# Fitting an antibody to a phage receptor-binding protein

Target sequence: MAKLKKITEGMANGCAAIDENFNALNDELSTSTSATLNIGNGLSIKFTKKGLGIVQAEFKGVLTAVKAGEEMRGSGSVWVSQNFCPPETISLAGHFAGGNDSFHIDIEPTGRVVWFGPVLSGSGATPRGTVLYFAK

Starting antibody Fv: VH: QVQLVQSGAEVKKPGSSVKVSCKASGYNFLDGTIHWVRQAPGQGLEWMGEIIPFDDKTDYNQRFKGRVTITADESTSTAYMELSSLRSEDTAVYYCARLLYRGGRTELIWGQGTLVTVSS VL: DIVMTQTPLSLSVTPGQPASISCRSSQSLELYPGIYPLHWYLQKPGQSPQLLIYEASNRESGVPDRFSGSGSGTDFTLKISRVEAEDVGVYYCMQYLNNRLTFGQGTKLEIK

The predicted pose of the binder on its target:
Amino acid sequence: MAKLKKITEGMANGCAAIDENFNALNDELSTSTSATLNIGNGLSIKFTKKGLGIVQAEFKGVLTAVKAGEEMRGSGSVWVSQNFCPPETISLAGHFAGGNDSFHIDIEPTGRVVWFGPVLSGSGATPRGTVLYFAK
Amino acid sequence: QVQLVQSGAEVKKPGSSVKVSCKASGYNFLDGTIHWVRQAPGQGLEWMGEIIPFDDKTDYNQRFKGRVTITADESTSTAYMELSSLRSEDTAVYYCARLLYRGGRTELIWGQGTLVTVSS
Amino acid sequence: DIVMTQTPLSLSVTPGQPASISCRSSQSLELYPGIYPLHWYLQKPGQSPQLLIYEASNRESGVPDRFSGSGSGTDFTLKISRVEAEDVGVYYCMQYLNNRLTFGQGTKLEIK
Repeated sequence: MAKLKKITEGMANGCAAIDENFNALNDELSTSTSATLNIGNGLSIKFTKKGLGIVQAEFKGVLTAVKAGEEMRGSGSVWVSQNFCPPETISLAGHFAGGNDSFHIDIEPTGRVVWFGPVLSGSGATPRGTVLYFAK
Repeated sequence: QVQLVQSGAEVKKPGSSVKVSCKASGYNFLDGTIHWVRQAPGQGLEWMGEIIPFDDKTDYNQRFKGRVTITADESTSTAYMELSSLRSEDTAVYYCARLLYRGGRTELIWGQGTLVTVSS
Repeated sequence: DIVMTQTPLSLSVTPGQPASISCRSSQSLELYPGIYPLHWYLQKPGQSPQLLIYEASNRESGVPDRFSGSGSGTDFTLKISRVEAEDVGVYYCMQYLNNRLTFGQGTKLEIK
């Protein structure tokens, strides 16, 4: 959130302070940060953070074996970067391509991700979906 | 409807190579995995390897050690299996199969098979 | 690699009689408690394999209830309570623990 100067009656340089506030708001609205992170168990997520702290998450990859309650991890996996982390644990819903089955994951404020979909016994499950949420 | 349509039968000489194609339709080619399985005459099914078209990651049965190469071409929605240094014991029906999760389980959807005959 | 061993390799059955096929793995197929990625396929002459039983004991949709699967650990069984003429073919057990497919040698079922 952009930090704005307080505007008061009779203040010195008031027009300049107003212009600075509009510039700060415009700068925030035009920000965009994106990363695709290897979450684990074959899951990747593309995160796109816009102004006002809105994050788009897009599920990608092909899953390997995983069970409900398991922290997602694996070779080269990372926790979600802090700039994409929610203020409280959130659940993000997705679905499997090729059918009607669904899953969710939890993202903790620390960036830890936990699987709460079905038990998957091998590769082939394809996670898809795009969701929005608010970052810290 | 999901379909895997394989290339036609081939007759090859020992020492040559064969490349079997597997064209997918009815789904997004980048979803799931594709496996190759062969069956010699009067014999059982033998797994050759897999590819994940999403990132081109492959895994091979060590029995074929360096003779098998599996590839995928997103632009044509086609997977390929190439077997080199052919021997008479490589005479078999070669299947591609898509592995996907639906209906609460992981399942294989098979191609029709491709007969490869290796003879002098 | 996990080795799958089927017995018997050939079975000749009078119509209406039961049949039983055993599949043994070289190591436990338990992925998670009670979860076994062990499957049974039937291949009829000139056809691709078709799924009968998934995860050891679950019957695929459209498969007659005379087919049943059981077992755990390393030992699994497919049973046909009353064999019919349409059941002729080769039965395979298949596993994909660790994302690698391995098949048993097959059991050829014939009608006597």

The target is a receptor-binding protein from a siphovirus tail baseplate. The site consists mostly of its loops, around G61–K67, A97–D101 and P118–R128, with K60 and F96 contributed by strands. Antibody residues are marked HC (heavy chain) or LC (light chain), and unmarked residues are the target's. Numbering is sequential along each chain. All structures and binding outcomes here are computed, not measured.

## The heavy-chain edge and CDR-L1

Step 1 makes two replacements in the starting design: F to M at HC position 54 and L to N at LC position 31. The phenylalanine rests against G61, and the leucine against A65 and S121. The variant is a poorer predicted binder. It cannot be placed reliably on the target, and neither replacement can be blamed alone.

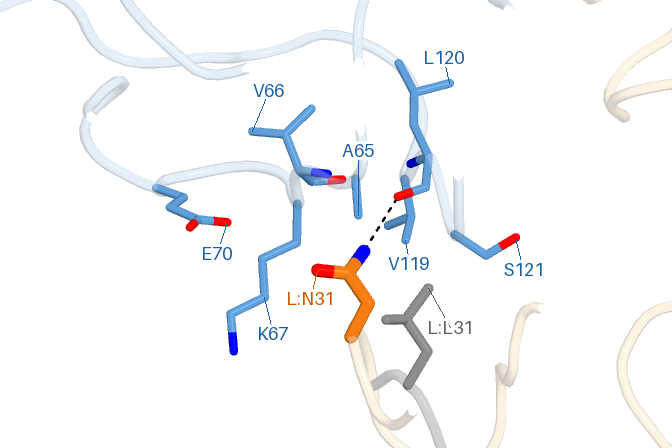
L to N at LC position 31 near A65, V119 and S121, with the old side chain gray, the new one orange and target residues blue. Only one of the repeated predictions is pictured each time, with dashes for its possible hydrogen bonds; the text counts only contacts that most of the models share.

Step 2 changes only the ring touching G61, with F to R at HC position 54. This ranks lower than the start. No dependable pose emerges, but a flexible, charged side chain may be ill suited to covering the exposed backbone of a glycine.

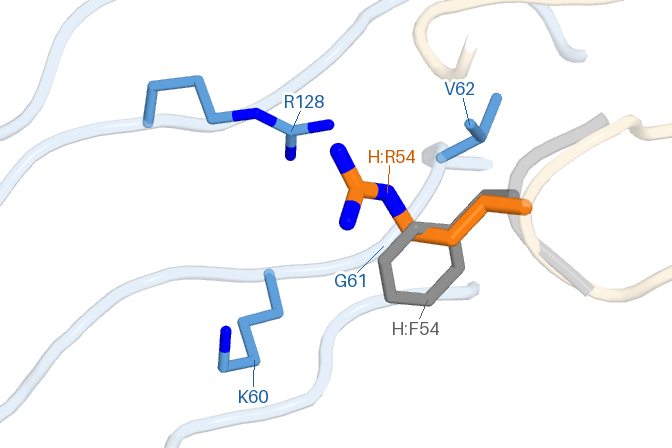
F to R at HC position 54, laid onto the earlier design's pose, with K60, G61, V62 and R128.

Step 3 alters the same G61 contact with F to L at HC position 54. The replacement is predicted to be harmful, and the binding geometry is uncertain. Since leucine is also hydrophobic, the ring's size or flatness probably matters.

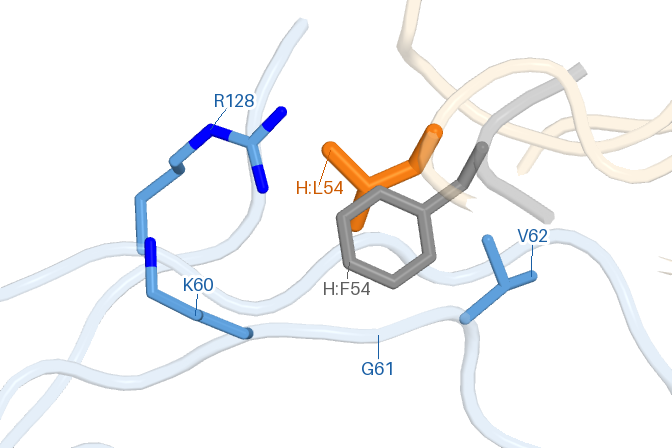
F to L at HC position 54, with K60, G61, V62 and R128.

Step 4 is G to K at HC position 32, where the glycine backbone hydrogen-bonds to T126. It ranks lower, leaving the start as the running best. Without a trustworthy model of the complex, crowding by the long side chain is only a plausible explanation.

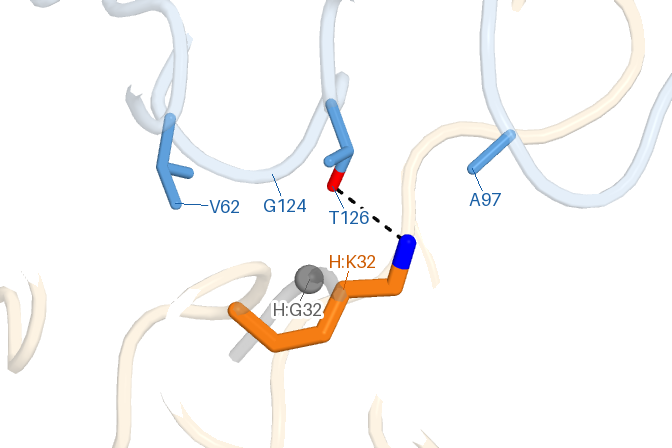
G to K at HC position 32, with V62, A97, G124 and T126.

## Around the target's P118–A125 stretch

Step 5 makes N to T at LC position 98, a CDR-L3 residue with no consistent target contact. The result is a better predicted binder and becomes the running best. The threonine only grazes G122, but other contacts shift. LC Y96 gains a backbone hydrogen bond to S121, LC L31 trades A65 for V119, and LC Y32 lets go of V66. The branched threonine may act indirectly, by changing how the light-chain loops sit.

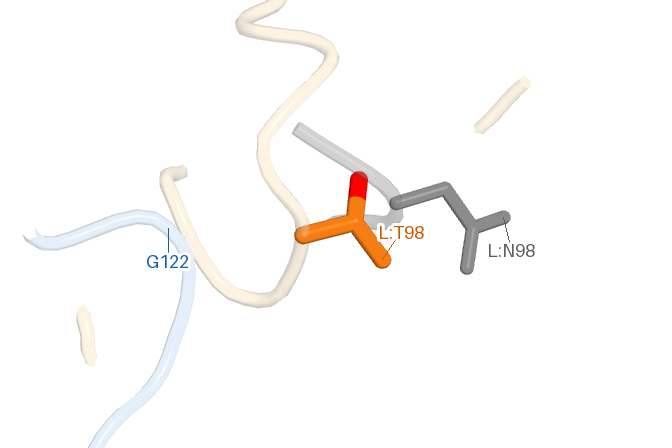
N to T at LC position 98, with G122.

Step 6 is Y to R at HC position 101. This CDR-H3 tyrosine nestles among F96, D101, P118, L120 and A125, and its backbone hydrogen-bonds to that of S123. The variant ranks far lower than the running best and has no reliable pose. The mostly nonpolar pocket probably suits an aromatic ring much better than a charged group, even with acidic D101 nearby.

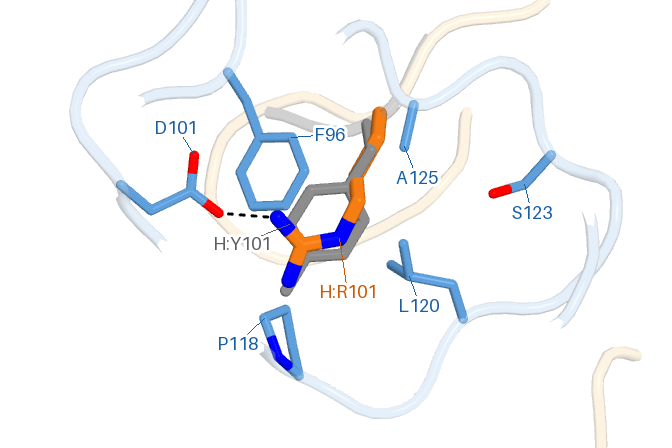
Y to R at HC position 101, among F96, D101, P118, L120, S123 and A125.

Step 7 introduces Y to D at LC position 32, where the tyrosine now lies against V119. The replacement is predicted to be advantageous and joins LC T98 in the running best. Aspartate keeps the V119 contact, while LC L31 gains a backbone hydrogen bond to K67 and reaches L120. A smaller side chain may let CDR-L1 settle closer. Its negative charge could also suit K67, although no salt bridge appears.

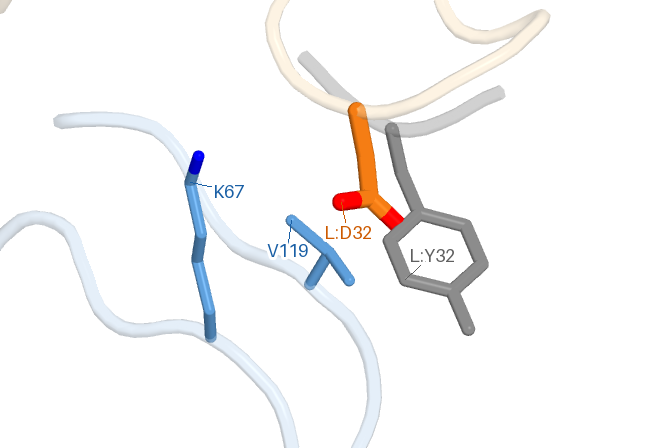
Y to D at LC position 32, with K67 and V119.

## CDR-H3 and its neighbouring loops

Step 8 pairs R to M at HC position 102 with T to Y at HC position 106. The arginine touches G98 and hydrogen-bonds to its backbone, while the threonine touches S123. Together they are predicted to be tolerated, without improving on the running best. Methionine keeps only the packing against G98. Tyrosine meets S121 and bonds to its backbone, and LC L97 gains a backbone hydrogen bond with G122. Gains and losses may cancel.

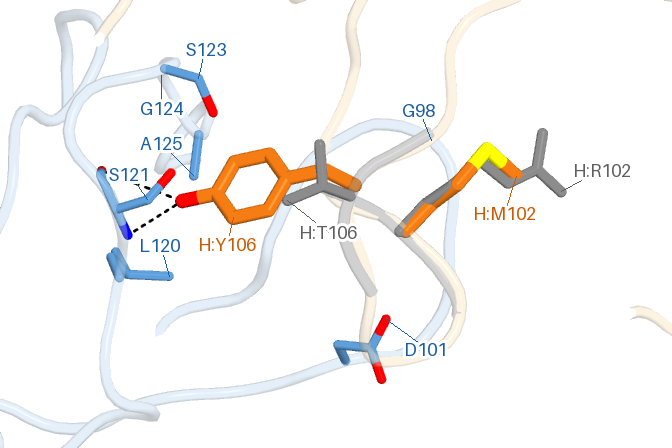
R to M at HC position 102 and T to Y at HC position 106, near G98, S121 and S123.

Step 9 is L to F at LC position 31. The leucine contacts V119, L120 and S121, and its backbone bonds to K67. The variant ranks about level, so leucine stays. Phenylalanine preserves those contacts and adds packing against A65 and K67, while LC P37 reaches S121. Touching more of the target does not guarantee a better prediction.

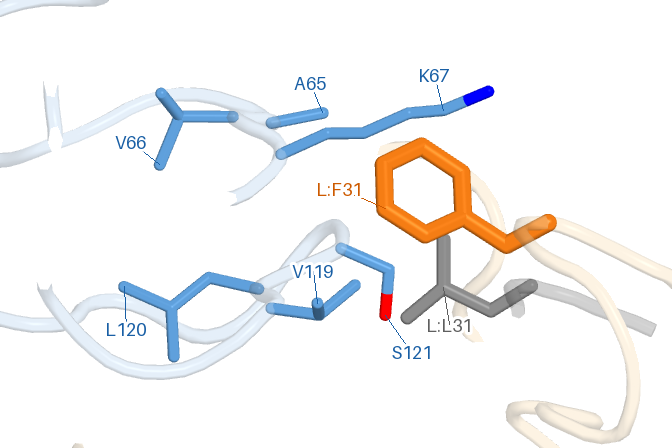
L to F at LC position 31, with A65–K67 and V119–S121.

Step 10 makes T to L at HC position 33, where threonine brushes V62 and G124. This is predicted to be damaging. Leucine finds no lasting contact, although LC I35 gains V119 and LC P37 gains S121. The contacts explain little here; perhaps the smaller, polar threonine better supports CDR-H1.

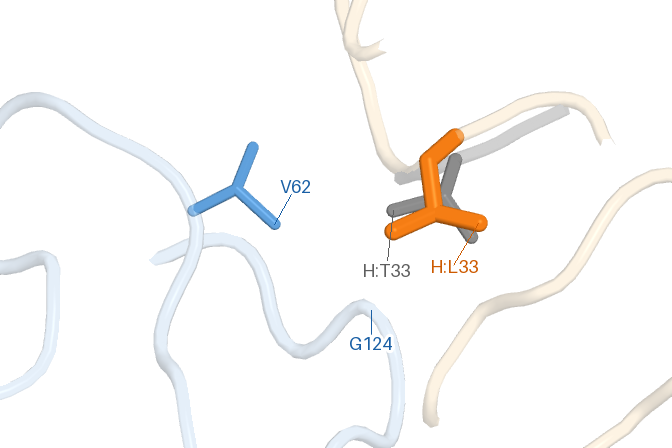
T to L at HC position 33, with V62 and G124.

Step 11 combines G to Y at HC position 32 with L to K at HC position 99. The glycine backbone bonds to T126, and the leucine sits against S123. The pair yields a poorer predicted binder. Tyrosine touches A97 and T126 and bonds to the backbones of A97 and G98, while lysine keeps S123 and bonds to its backbone. HC D31 takes over the hydrogen bond to T126 but loses A97, and HC R102 reaches G99. A displaced CDR-H1 or a partly buried lysine charge could outweigh the new bonds, but the two effects cannot be separated.

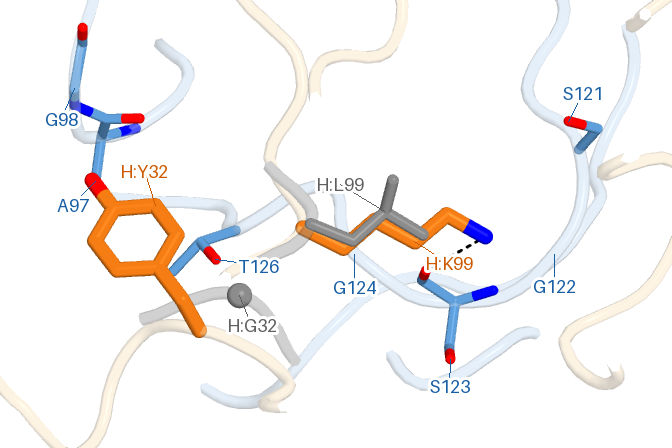
G to Y at HC position 32 and L to K at HC position 99, near A97, G98, S123 and T126.

## The CDR3 loops facing G98, D101 and S123

Step 12 is R to I at HC position 102, where arginine leans on G98 and bonds to its backbone. The replacement is predicted to be harmless but is not carried forward. Isoleucine touches G98 without the hydrogen bond, and HC Y101 loses its packing against D101. The arginine's charge seems dispensable.

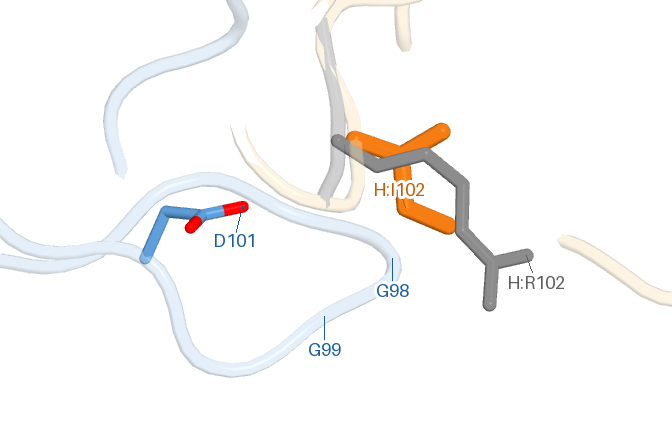
R to I at HC position 102, with G98, G99 and D101.

Step 13 replaces that same partner of G98, with R to T at HC position 102. The ranking is essentially unchanged, and arginine stays. Threonine still touches G98, though the HC Y101 packing on D101 disappears, as do the backbone bonds from HC G103 to D101 and LC L31 to K67. Every residue tried here reaches G98, which may be all this position requires.

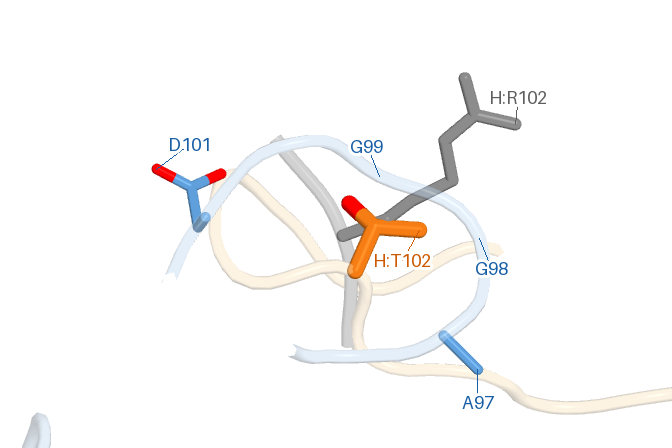
R to T at HC position 102, with A97, G98, G99 and D101.

Step 14 makes T to P at HC position 106 and N to T at LC position 99. The old threonine contacts S123, and the asparagine only skims G122. This variant ranks higher, and both replacements enter the running best. Proline retains S123, and LC T99 packs against G122. HC Y101 gains a backbone hydrogen bond with G124, and LC I35 meets V119. Proline may stiffen CDR-H3 while threonine improves the local fit, but neither is tested alone.

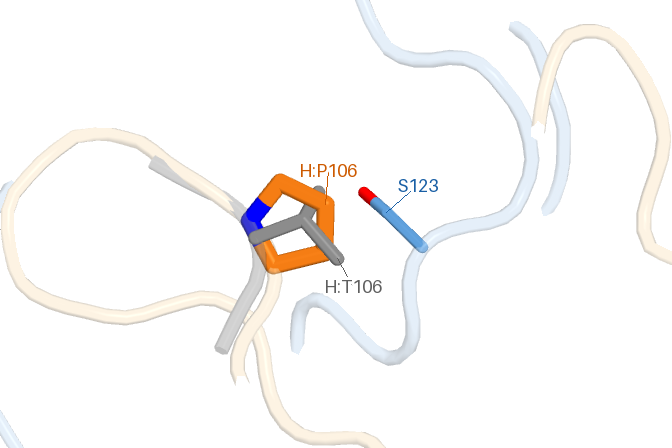
T to P at HC position 106, with S123.

Step 15 is G to N at HC position 103, whose backbone hydrogen-bonds to D101. It is predicted to be tolerated, and the running best stands. Asparagine makes the same bond, probably because this main-chain contact does not depend on glycine.

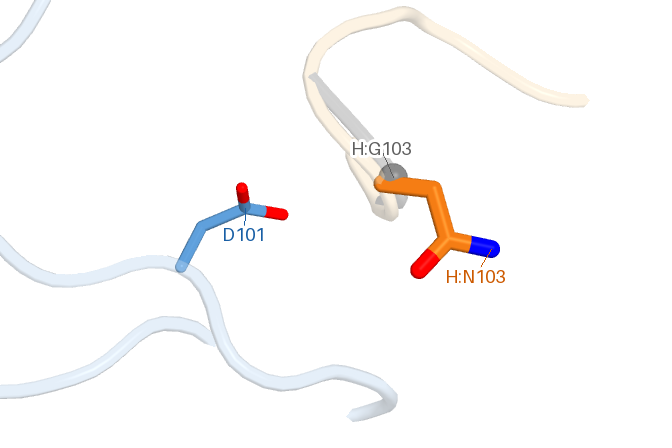
G to N at HC position 103, with D101.

## The whole interface

The best design overall comes from step 14. It carries HC P106 with LC D32, LC T98 and LC T99, and is a far better predicted binder than the start, although its interface is modelled with only moderate confidence.

Final sequence: VH: QVQLVQSGAEVKKPGSSVKVSCKASGYNFLDGTIHWVRQAPGQGLEWMGEIIPFDDKTDYNQRFKGRVTITADESTSTAYMELSSLRSEDTAVYYCARLLYRGGRPELIWGQGTLVTVSS VL: DIVMTQTPLSLSVTPGQPASISCRSSQSLELDPGIYPLHWYLQKPGQSPQLLIYEASNRESGVPDRFSGSGSGTDFTLKISRVEAEDVGVYYCMQYLTTRLTFGQGTKLEIK

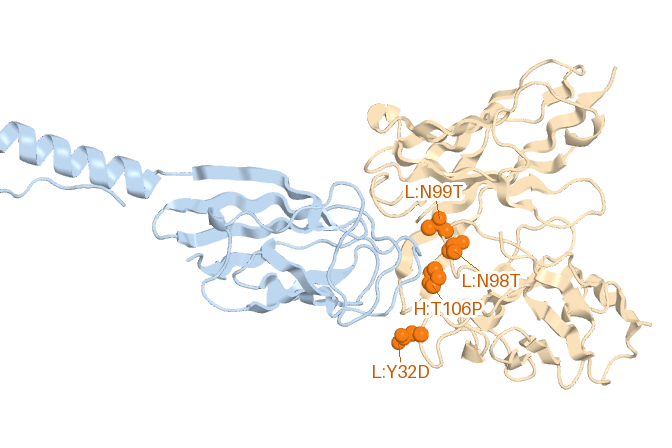
The final complex, with the target pale blue, the antibody pale orange and side chains that differ from the start as orange spheres.

The predictions favor aromatic rings at two positions: HC Y101 in the pocket formed by F96, P118, L120 and A125, and HC F54 against K60 and G61. Around them, the best design keeps a salt bridge from HC D31 to R128 and backbone bonds from HC G103 and HC G104 to D101, though HC D31 and HC G104 are never varied.

Along V119–S123, the predictions favor compact side chains: aspartate at LC position 32, threonine at LC position 98, and the pairing of HC P106 with LC T99. There is latitude at HC positions 102 and 103, and LC position 31 accepts leucine or phenylalanine. They argue against long or bulky side chains at HC positions 32 and 33, against giving up the HC F54 ring, and most strongly against putting arginine in place of HC Y101.